The target is a bacterial protein of the Spx/MgsR family, whose members regulate transcription by binding RNA polymerase.

Target sequence: MIVYYEYPSCSTCKKATKFLTDNGIEVKTINIKDNPPSKEELRQFIEKSGMPIKKFFNTSGQLYRDQKVKEQLETADFETALDILATSGMMMKRPILVTESNVINGFKAEQWEKELL

The site takes in the target's stretch from Tyr7 to Lys14, the Asn58 to Gly61 loop, and nearby helical residues such as Gln62, Tyr64 and Arg65. It is rich in positive charge, with Lys55, Lys70, Lys93, Arg94 and Lys108 also present.

The starting design is a 77-residue minibinder: GIRIYRISREDFERMVREVREENPDNDDIEDIIEEVEEMKRQNGGSEEIIITLDKEEDENLYDLIGYYMDGFGERLN

Structure prediction before any mutation:
Amino acid sequence: MIVYYEYPSCSTCKKATKFLTDNGIEVKTINIKDNPPSKEELRQFIEKSGMPIKKFFNTSGQLYRDQKVKEQLETADFETALDILATSGMMMKRPILVTESNVINGFKAEQWEKELL
Amino acid sequence: GIRIYRISREDFERMVREVREENPDNDDIEDIIEEVEEMKRQNGGSEEIIITLDKEEDENLYDLIGYYMDGFGERLN
């Protein structure tokens, strides 16, 4: 089963949702603000993705800016960064796509085609 | 929520450069810039550009571009 974390007020998520529906891909859709992944789920997603933890932050978001997360991450170890990421679904870059074999985030049509088609 | 701003073409170009330069780790930054470039194009050849940010349409765009527009432009509402 494919799990898809998204946020309604996000144009990138709207593009990803359209991609999924246009290609008939069944997913379990989760609103990332209402039901964010847990700290332990995030740890697993990061490991499965092969991406650095910094790629999972919503760097465009007001929470990221207001809490000066960029500065905190300059000296944070992985566990500290993970604690910061897990504080809110609004801290997390969306969408997040979780397949049996991979985790990817953000939406690039070419990348999603390779992963899902 | 909606924020409406006015910005000169010169200040818009300066804003775009600063947005790009300050956000090197944001993989979505070129898509965000394109959204505001489209708003500029919708103003035709006018020397002033109207930028409208709608939180219900895109909260990240609203938050990020709003931050820069507060420094480079004039809030109209």

All structures and binding outcomes here come from computation, and none has been measured. Each design is made from, and compared with, the best one so far, called the working design.

## Design 1: D27A and D58Y

Carrying D27A and D58Y, the binder is predicted to attach to the target far less firmly. Its loop residue Asp27 forms salt bridges with the target's Lys55 and Lys93, while Asp58, in another loop, hydrogen-bonds to the side chain and backbone of the target's Ser11. Alanine removes a charge, and tyrosine puts a bulky ring in place of a compact acceptor. No reliable complex emerges, and either mutation could be responsible.

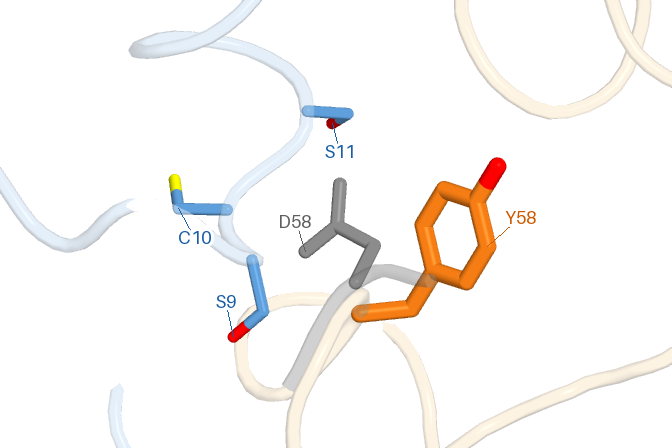
D58Y beside the target's Ser9, Cys10 and Ser11, with the old side chain gray, the new one orange and target residues blue. The close-ups each come from a single predicted structure, whose polar contacts are dashed; the text counts only contacts that most of the models share.

## Design 2: N26L and D27S

The mutations are N26L and D27S, and the modelled hold on the target becomes much looser. The binder's Asn26 hydrogen-bonds to the target's Thr59 and Ser60, which a leucine side chain cannot do, and serine lacks the charge that pairs Asp27 with lysines. The binder has no dependable placement, and the two effects cannot be separated.

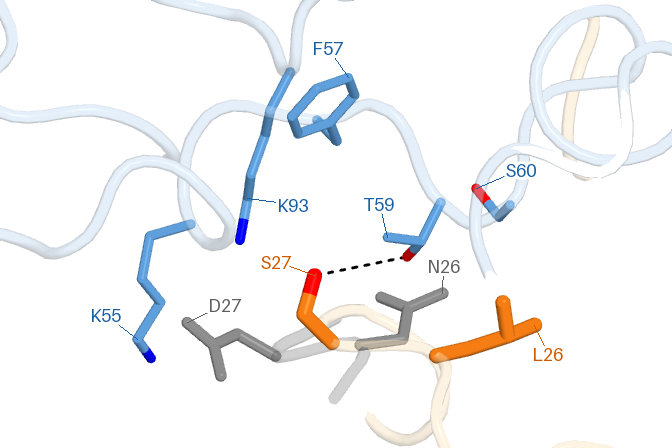
N26L and D27S with the target's Lys55, Phe57, Thr59, Ser60 and Lys93.

## Design 3: D31E

The predicted consequence of D31E is preserved binding. Asp31, in the binder's second helix, only grazes the target's Lys108, and the longer glutamate grazes Thr12 instead. Trading one marginal contact for another appears to matter little, and the working design keeps Asp31.

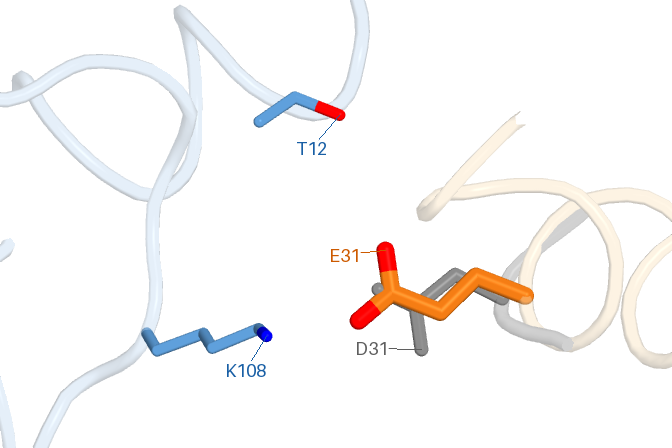
D31E with the target's Thr12 and Lys108.

## Design 4: N26R

The N26R variant is expected to bind far less tightly than the working design. Here position 26 changes alone, and again no convincing pose is found. A long, positive arginine probably cannot reproduce the short amide's hydrogen bonds to the target's Thr59 and Ser60, and it may be unwelcome on so basic a surface.

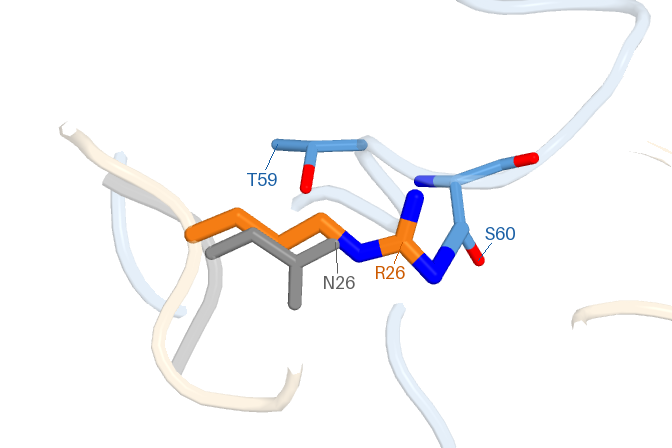
N26R with the target's Thr59 and Ser60.

## Design 5: D63E

With D63E, the binder is predicted to attach about as firmly as before. In its third helix, Glu63 lies against the target's Gln62 and hydrogen-bonds to that residue's backbone, just as aspartate does. Added contacts from the binder's Glu56 to the target's Lys14, and from Leu64 to Arg65, bring no clear benefit. Asp63 stays.

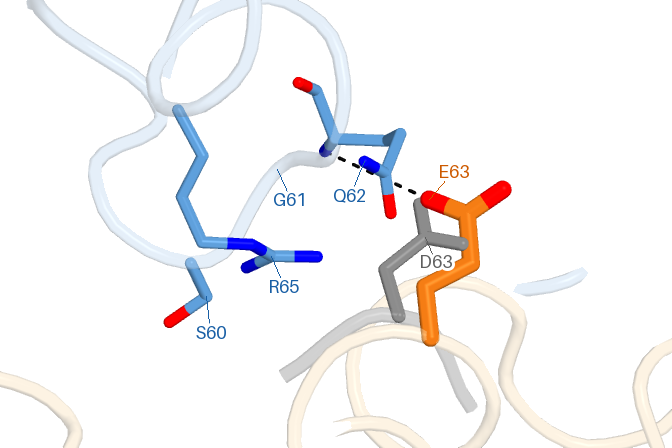
D63E with the target's Ser60, Gly61, Gln62 and Arg65.

## Design 6: E56T

The mutation E56T leaves the computed hold neither tighter nor looser. This binder loop residue hydrogen-bonds to the target's Ser9 through its own backbone, and threonine keeps that bond. The glutamate's charge thus seems dispensable, although the mutation is not adopted.

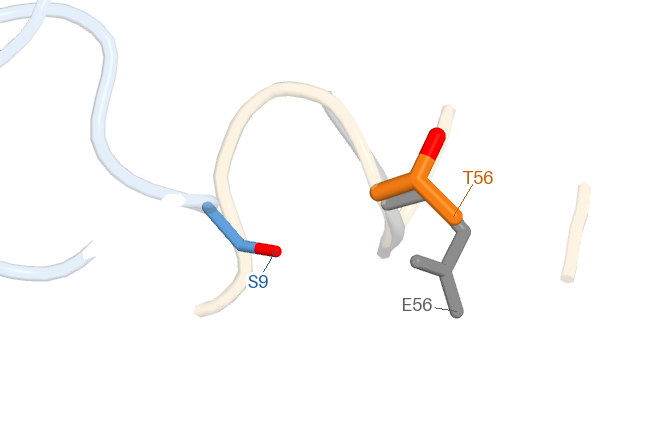
E56T with the target's Ser9.

## Design 7: N60D

N60D results in stronger predicted binding. Asn60, in the binder's third helix, hydrogen-bonds to the target's Asn58 and rests against Ser60. Aspartate has nearly the same shape and keeps these contacts, while its charge adds a salt bridge with the target's Arg94, the likely source of the gain. The backbone of the binder's Glu56 also picks up a hydrogen bond to the target's Lys14. This becomes the working design.

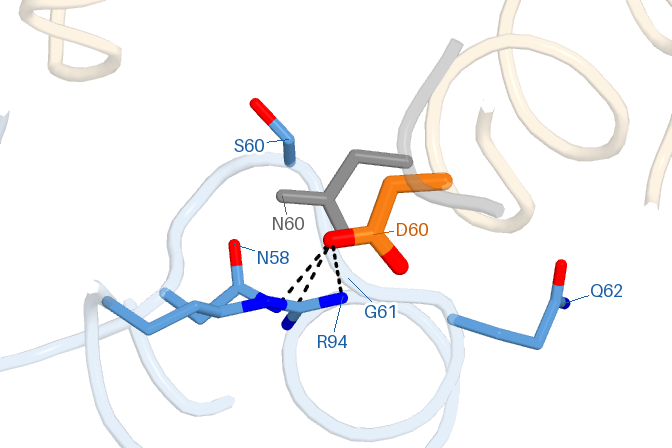
N60D with the target's Asn58, Ser60, Gly61, Gln62 and Arg94.

## Design 8: E57Q

The E57Q variant is expected to bind about as well as the working design. The binder's loop residue Glu57 now meets the target's Lys14 through a backbone hydrogen bond and a salt bridge, whereas neutral glutamine simply leans against it. The binder's Asp27 also stops packing against the target's Lys55. Exposed ion pairs often contribute little because water competes for both charges, which may explain the tolerance. Glu57 is retained.

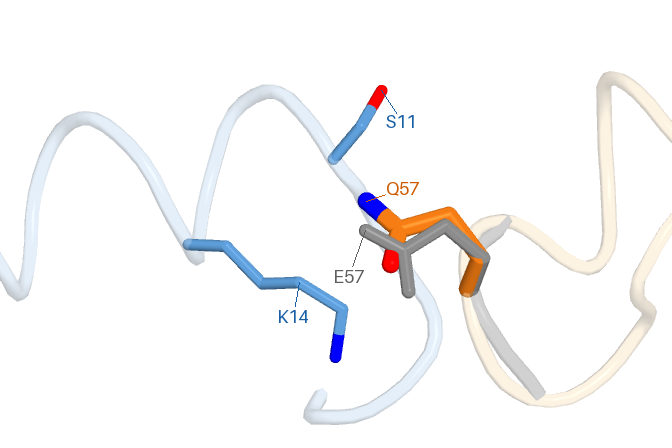
E57Q with the target's Ser11 and Lys14.

## Design 9: E56I

Carrying E56I, the binder is predicted to attach much less firmly. The backbone hydrogen bonds from position 56 to the target's Ser9 and Lys14 disappear, as does the one from neighbouring Glu57 to Lys14. The binder's Asn26 and Asp27 lose packing too, though Asp60 gains some against the target's Gly61. Threonine is also branched near the backbone and is tolerated, so branching alone is an unlikely cause. A wholly nonpolar side chain may favor another loop arrangement.

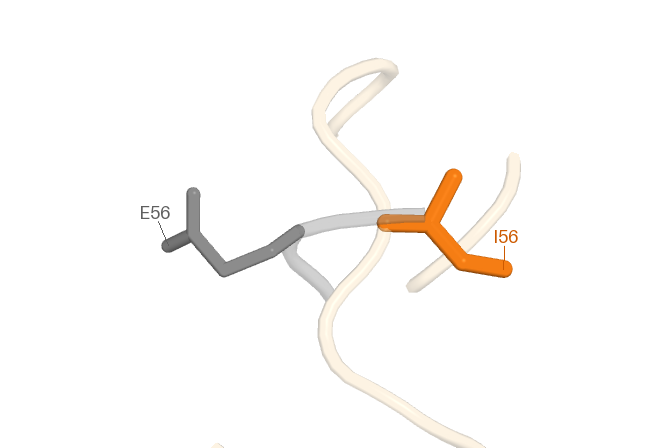
E56I with the old binder laid onto the new pose, and no target residue near enough to draw.

## Design 10: L61Y

The mutation is L61Y, and the modelled hold tightens. Neither leucine nor tyrosine at this position in the third helix makes steady contact with the target. Nearby, the binder's Glu57 gains a backbone-to-backbone hydrogen bond with the target's Ser11, while Asp27 loses packing against the target's Lys55. The ring may help position the preceding loop, an indirect effect that the contacts only suggest. Tyr61 joins Asp60 in the working design.

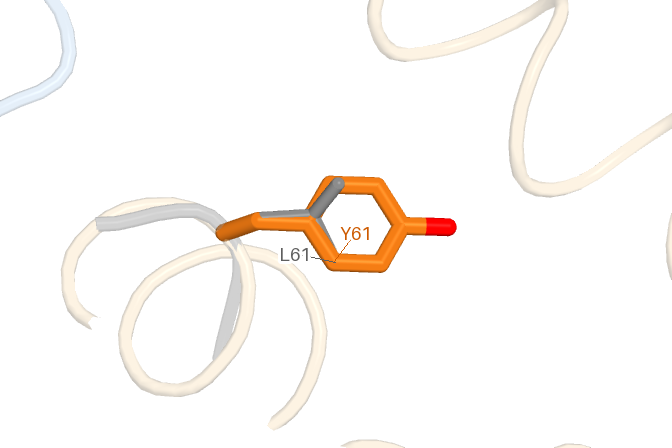
L61Y, with no target residue close enough to be drawn.

## Design 11: E59D

The predicted consequence of E59D is greatly weakened binding. Glu59, in the binder's third helix, packs against and hydrogen-bonds to the target's Tyr7, and pairs backbone to backbone with Ser9. Aspartate bonds to Ser11 instead, and the pose shifts. Some contacts form elsewhere, but the binder's Asp25 loses contacts with the target's Tyr64 and Lys70, and Asn26 no longer packs against Thr59. Since the charge is unchanged, glutamate's extra reach is probably what counts.

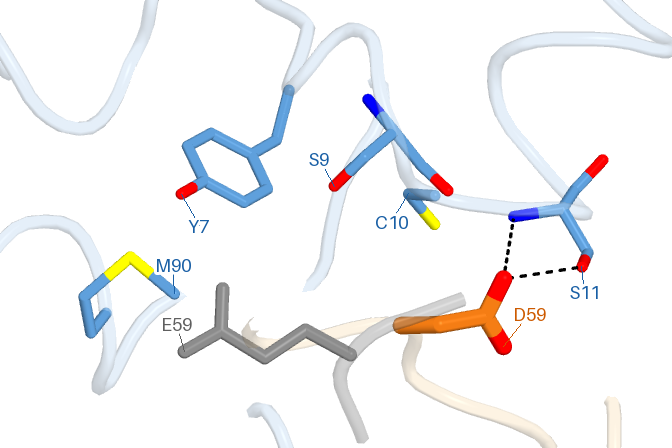
E59D with the target's Tyr7, Ser9, Cys10, Ser11 and Met90.

## Design 12: M15F and M39E

The variant with M15F and M39E is expected to bind more tightly than the working design. The positions lie in the binder's first and second helices, and neither touches the target steadily before or after. The only contact change is that the binder's Leu64 stops packing against the target's Arg65, which does not explain the gain. Phenylalanine might firm up the fold and glutamate might suit the basic target, but neither can be credited alone. Both are carried forward.

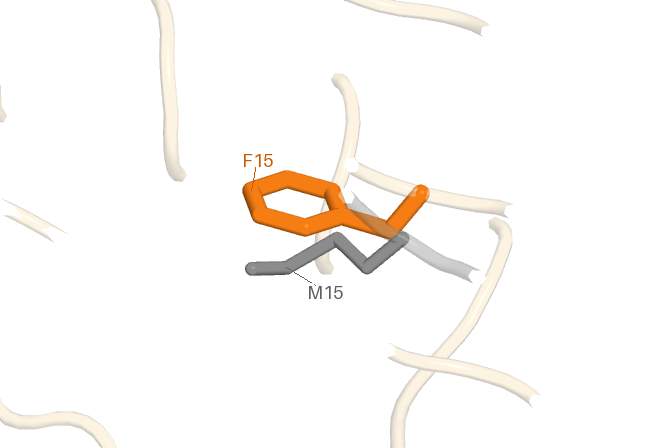
M15F, with no target residue close enough to be drawn.

## Design 13: N26D

With N26D, the binder is predicted to attach far less firmly. Aspartate keeps the hydrogen bond to the target's Thr59 but loses the packing there and the bond to Ser60. The binder's Ile29 moves against Ser60, and Asp25 lets go of the target's Tyr64 and Lys70. Asparagine's side chain can both donate and accept hydrogen bonds, while aspartate's only accepts. Together with the arginine result, this suggests a need for a small, neutral amide.

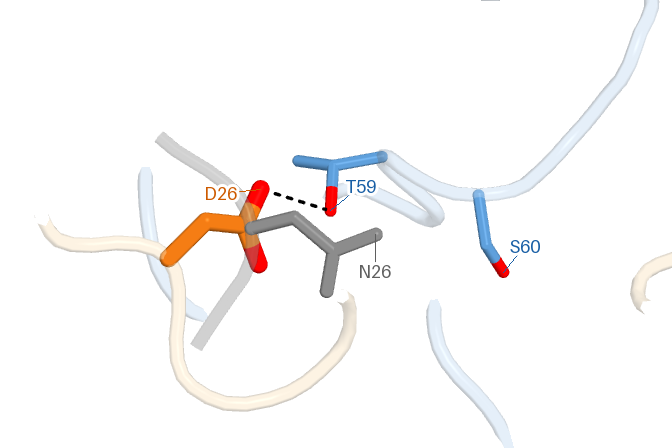
N26D with the target's Thr59 and Ser60.

## Design 14: L64E

The mutation L64E makes the computed hold much looser. Leu64, in the binder's third helix, only brushes the target's Ser60 and Arg65, yet glutamate leaves no credible pose despite the nearby arginine. The leucine may support the binder's own packing, or occupy a sheltered spot where a charge is costly.

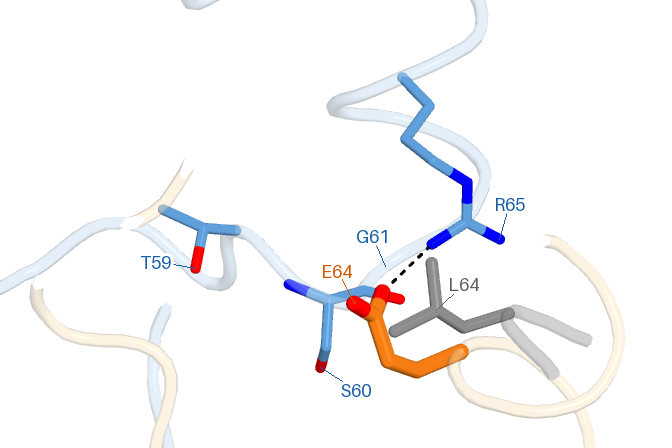
L64E with the target's Thr59, Ser60, Gly61 and Arg65.

## Design 15: V36L

V36L leads to sharply weakened binding in the prediction. Neither side chain at this position in the second helix holds a contact with the target. Even so, the binder's Asp25 releases the target's Tyr64 and Lys70, while Asp28 and Ile29 engage Thr59 and Ser60. The larger leucine plausibly disturbs packing within the binder and displaces the loop before this helix.

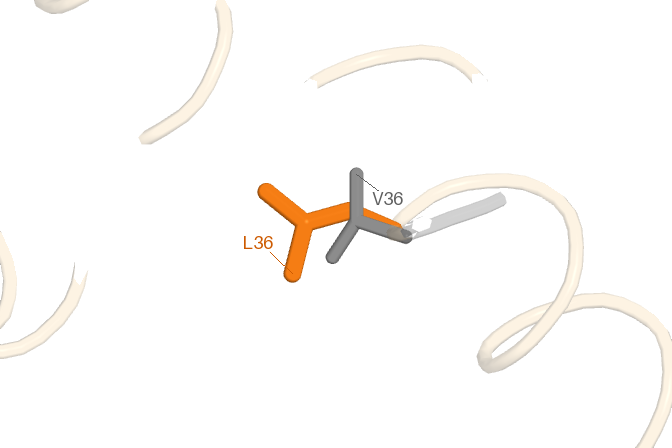
V36L, with no target residue close enough to be drawn.

## Design 16: K55I

The K55I variant is expected to bind far less tightly than the working design. The binder's own Lys55, a loop residue, makes glancing contact with the target's Ser9, and isoleucine makes no lasting contact. The binder's Tyr61 gains a hydrogen bond to the target's Thr12, and Asp63 and Tyr67 engage Arg65, but Asp25 again parts from Tyr64 and Lys70. As at position 56, a nonpolar residue may reshape this loop.

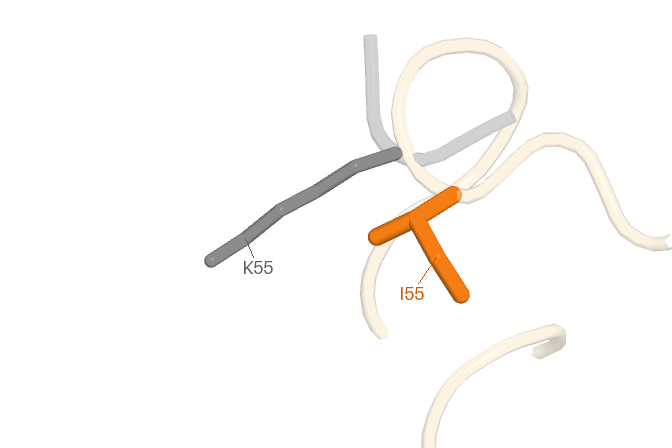
K55I, with no target residue close enough to be drawn.

## Design 17: L64M and G71F

Carrying L64M and G71F, both in its third helix, the binder is predicted to attach less firmly. Met64 packs against the target's Ser60, which leucine only brushes, and position 71 stays clear of the target as either glycine or phenylalanine. The binder's Asp25 loses its packing against the target's Tyr64 and Lys70. The flexible methionine or the added ring could be at fault.

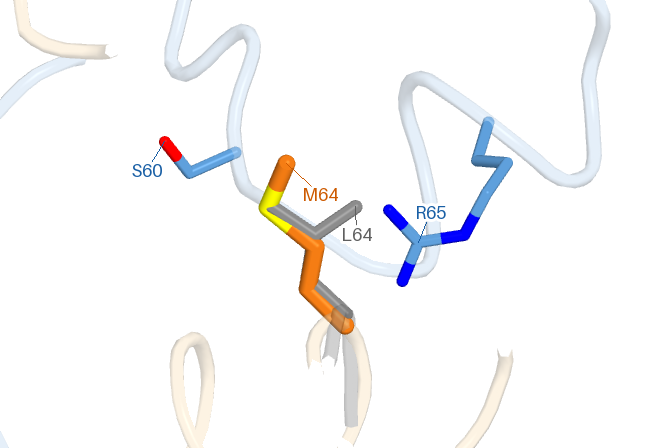
L64M with the target's Ser60 and Arg65.

## Design 18: D63G

The mutation is D63G, and the modelled hold stays about the same. The binder's Asp63 rests against the target's Gln62, whereas glycine scarcely reaches Gln62 or Arg65. A salt bridge between the binder's Asp31 and the target's Lys108 also lapses. With both glutamate and glycine tolerated, side chain 63 seems to add little, and the working design is unchanged.

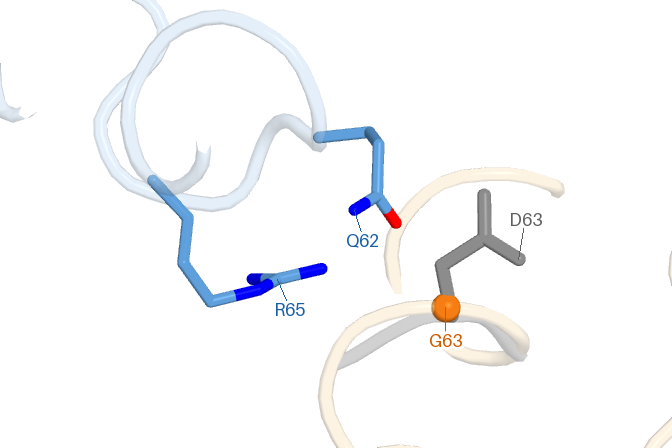
D63G with the target's Gln62 and Arg65.

## The resulting binder

The best design overall is design 12, which carries M15F, M39E, N60D and L61Y. Its interface is modelled with confidence, and its predicted binding is far stronger than that of the starting design.

Final sequence: GIRIYRISREDFERFVREVREENPDNDDIEDIIEEVEEEKRQNGGSEEIIITLDKEEDEDYYDLIGYYMDGFGERLN

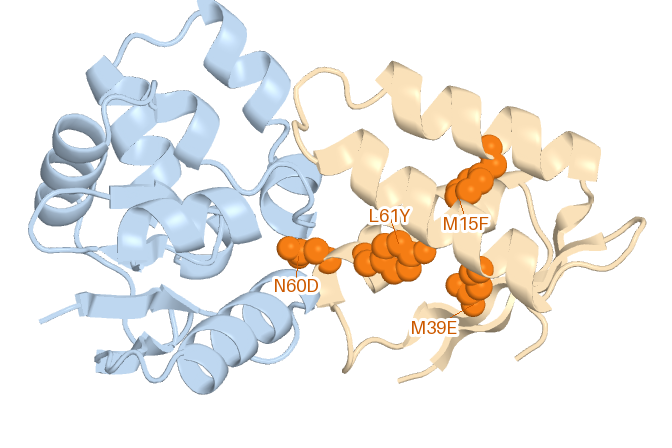
The whole final complex, with the target pale blue, the binder pale orange and side chains that differ from the start as orange spheres.

## What this target wants

The predictions favor a polar, acidic binder face with two main regions of contact. In one, Asn26 offers a small, neutral amide to the target's Thr59 and Ser60. Beside it, Asp25 meets the target's Tyr64 and Lys70, contacts that fade in several designs predicted to be weaker. Asp27 and Asp28 pair with the target's Lys55 and Lys93, although their individual worth is untested.

In the other region, the binder's position 59 favors glutamate long enough to reach the target's Tyr7, and position 60 favors aspartate facing Arg94. The preceding loop bonds to the target's Ser9, Ser11 and Lys14, largely through its backbone, with Asp58 engaging Ser11 as well. Behind these contacts, the predictions favor Tyr61, Leu64, Val36 and the Phe15 and Glu39 pair. Positions 31, 57 and 63 accept the alternatives tried.

The changes to avoid are replacing Asn26, shortening Glu59, placing isoleucine at 55 or 56, and enlarging Val36. Negative charge is not favored everywhere on this basic target: it improves predicted binding at position 60, where the shape already fits and an arginine is in reach, but greatly weakens it at 26 and 64.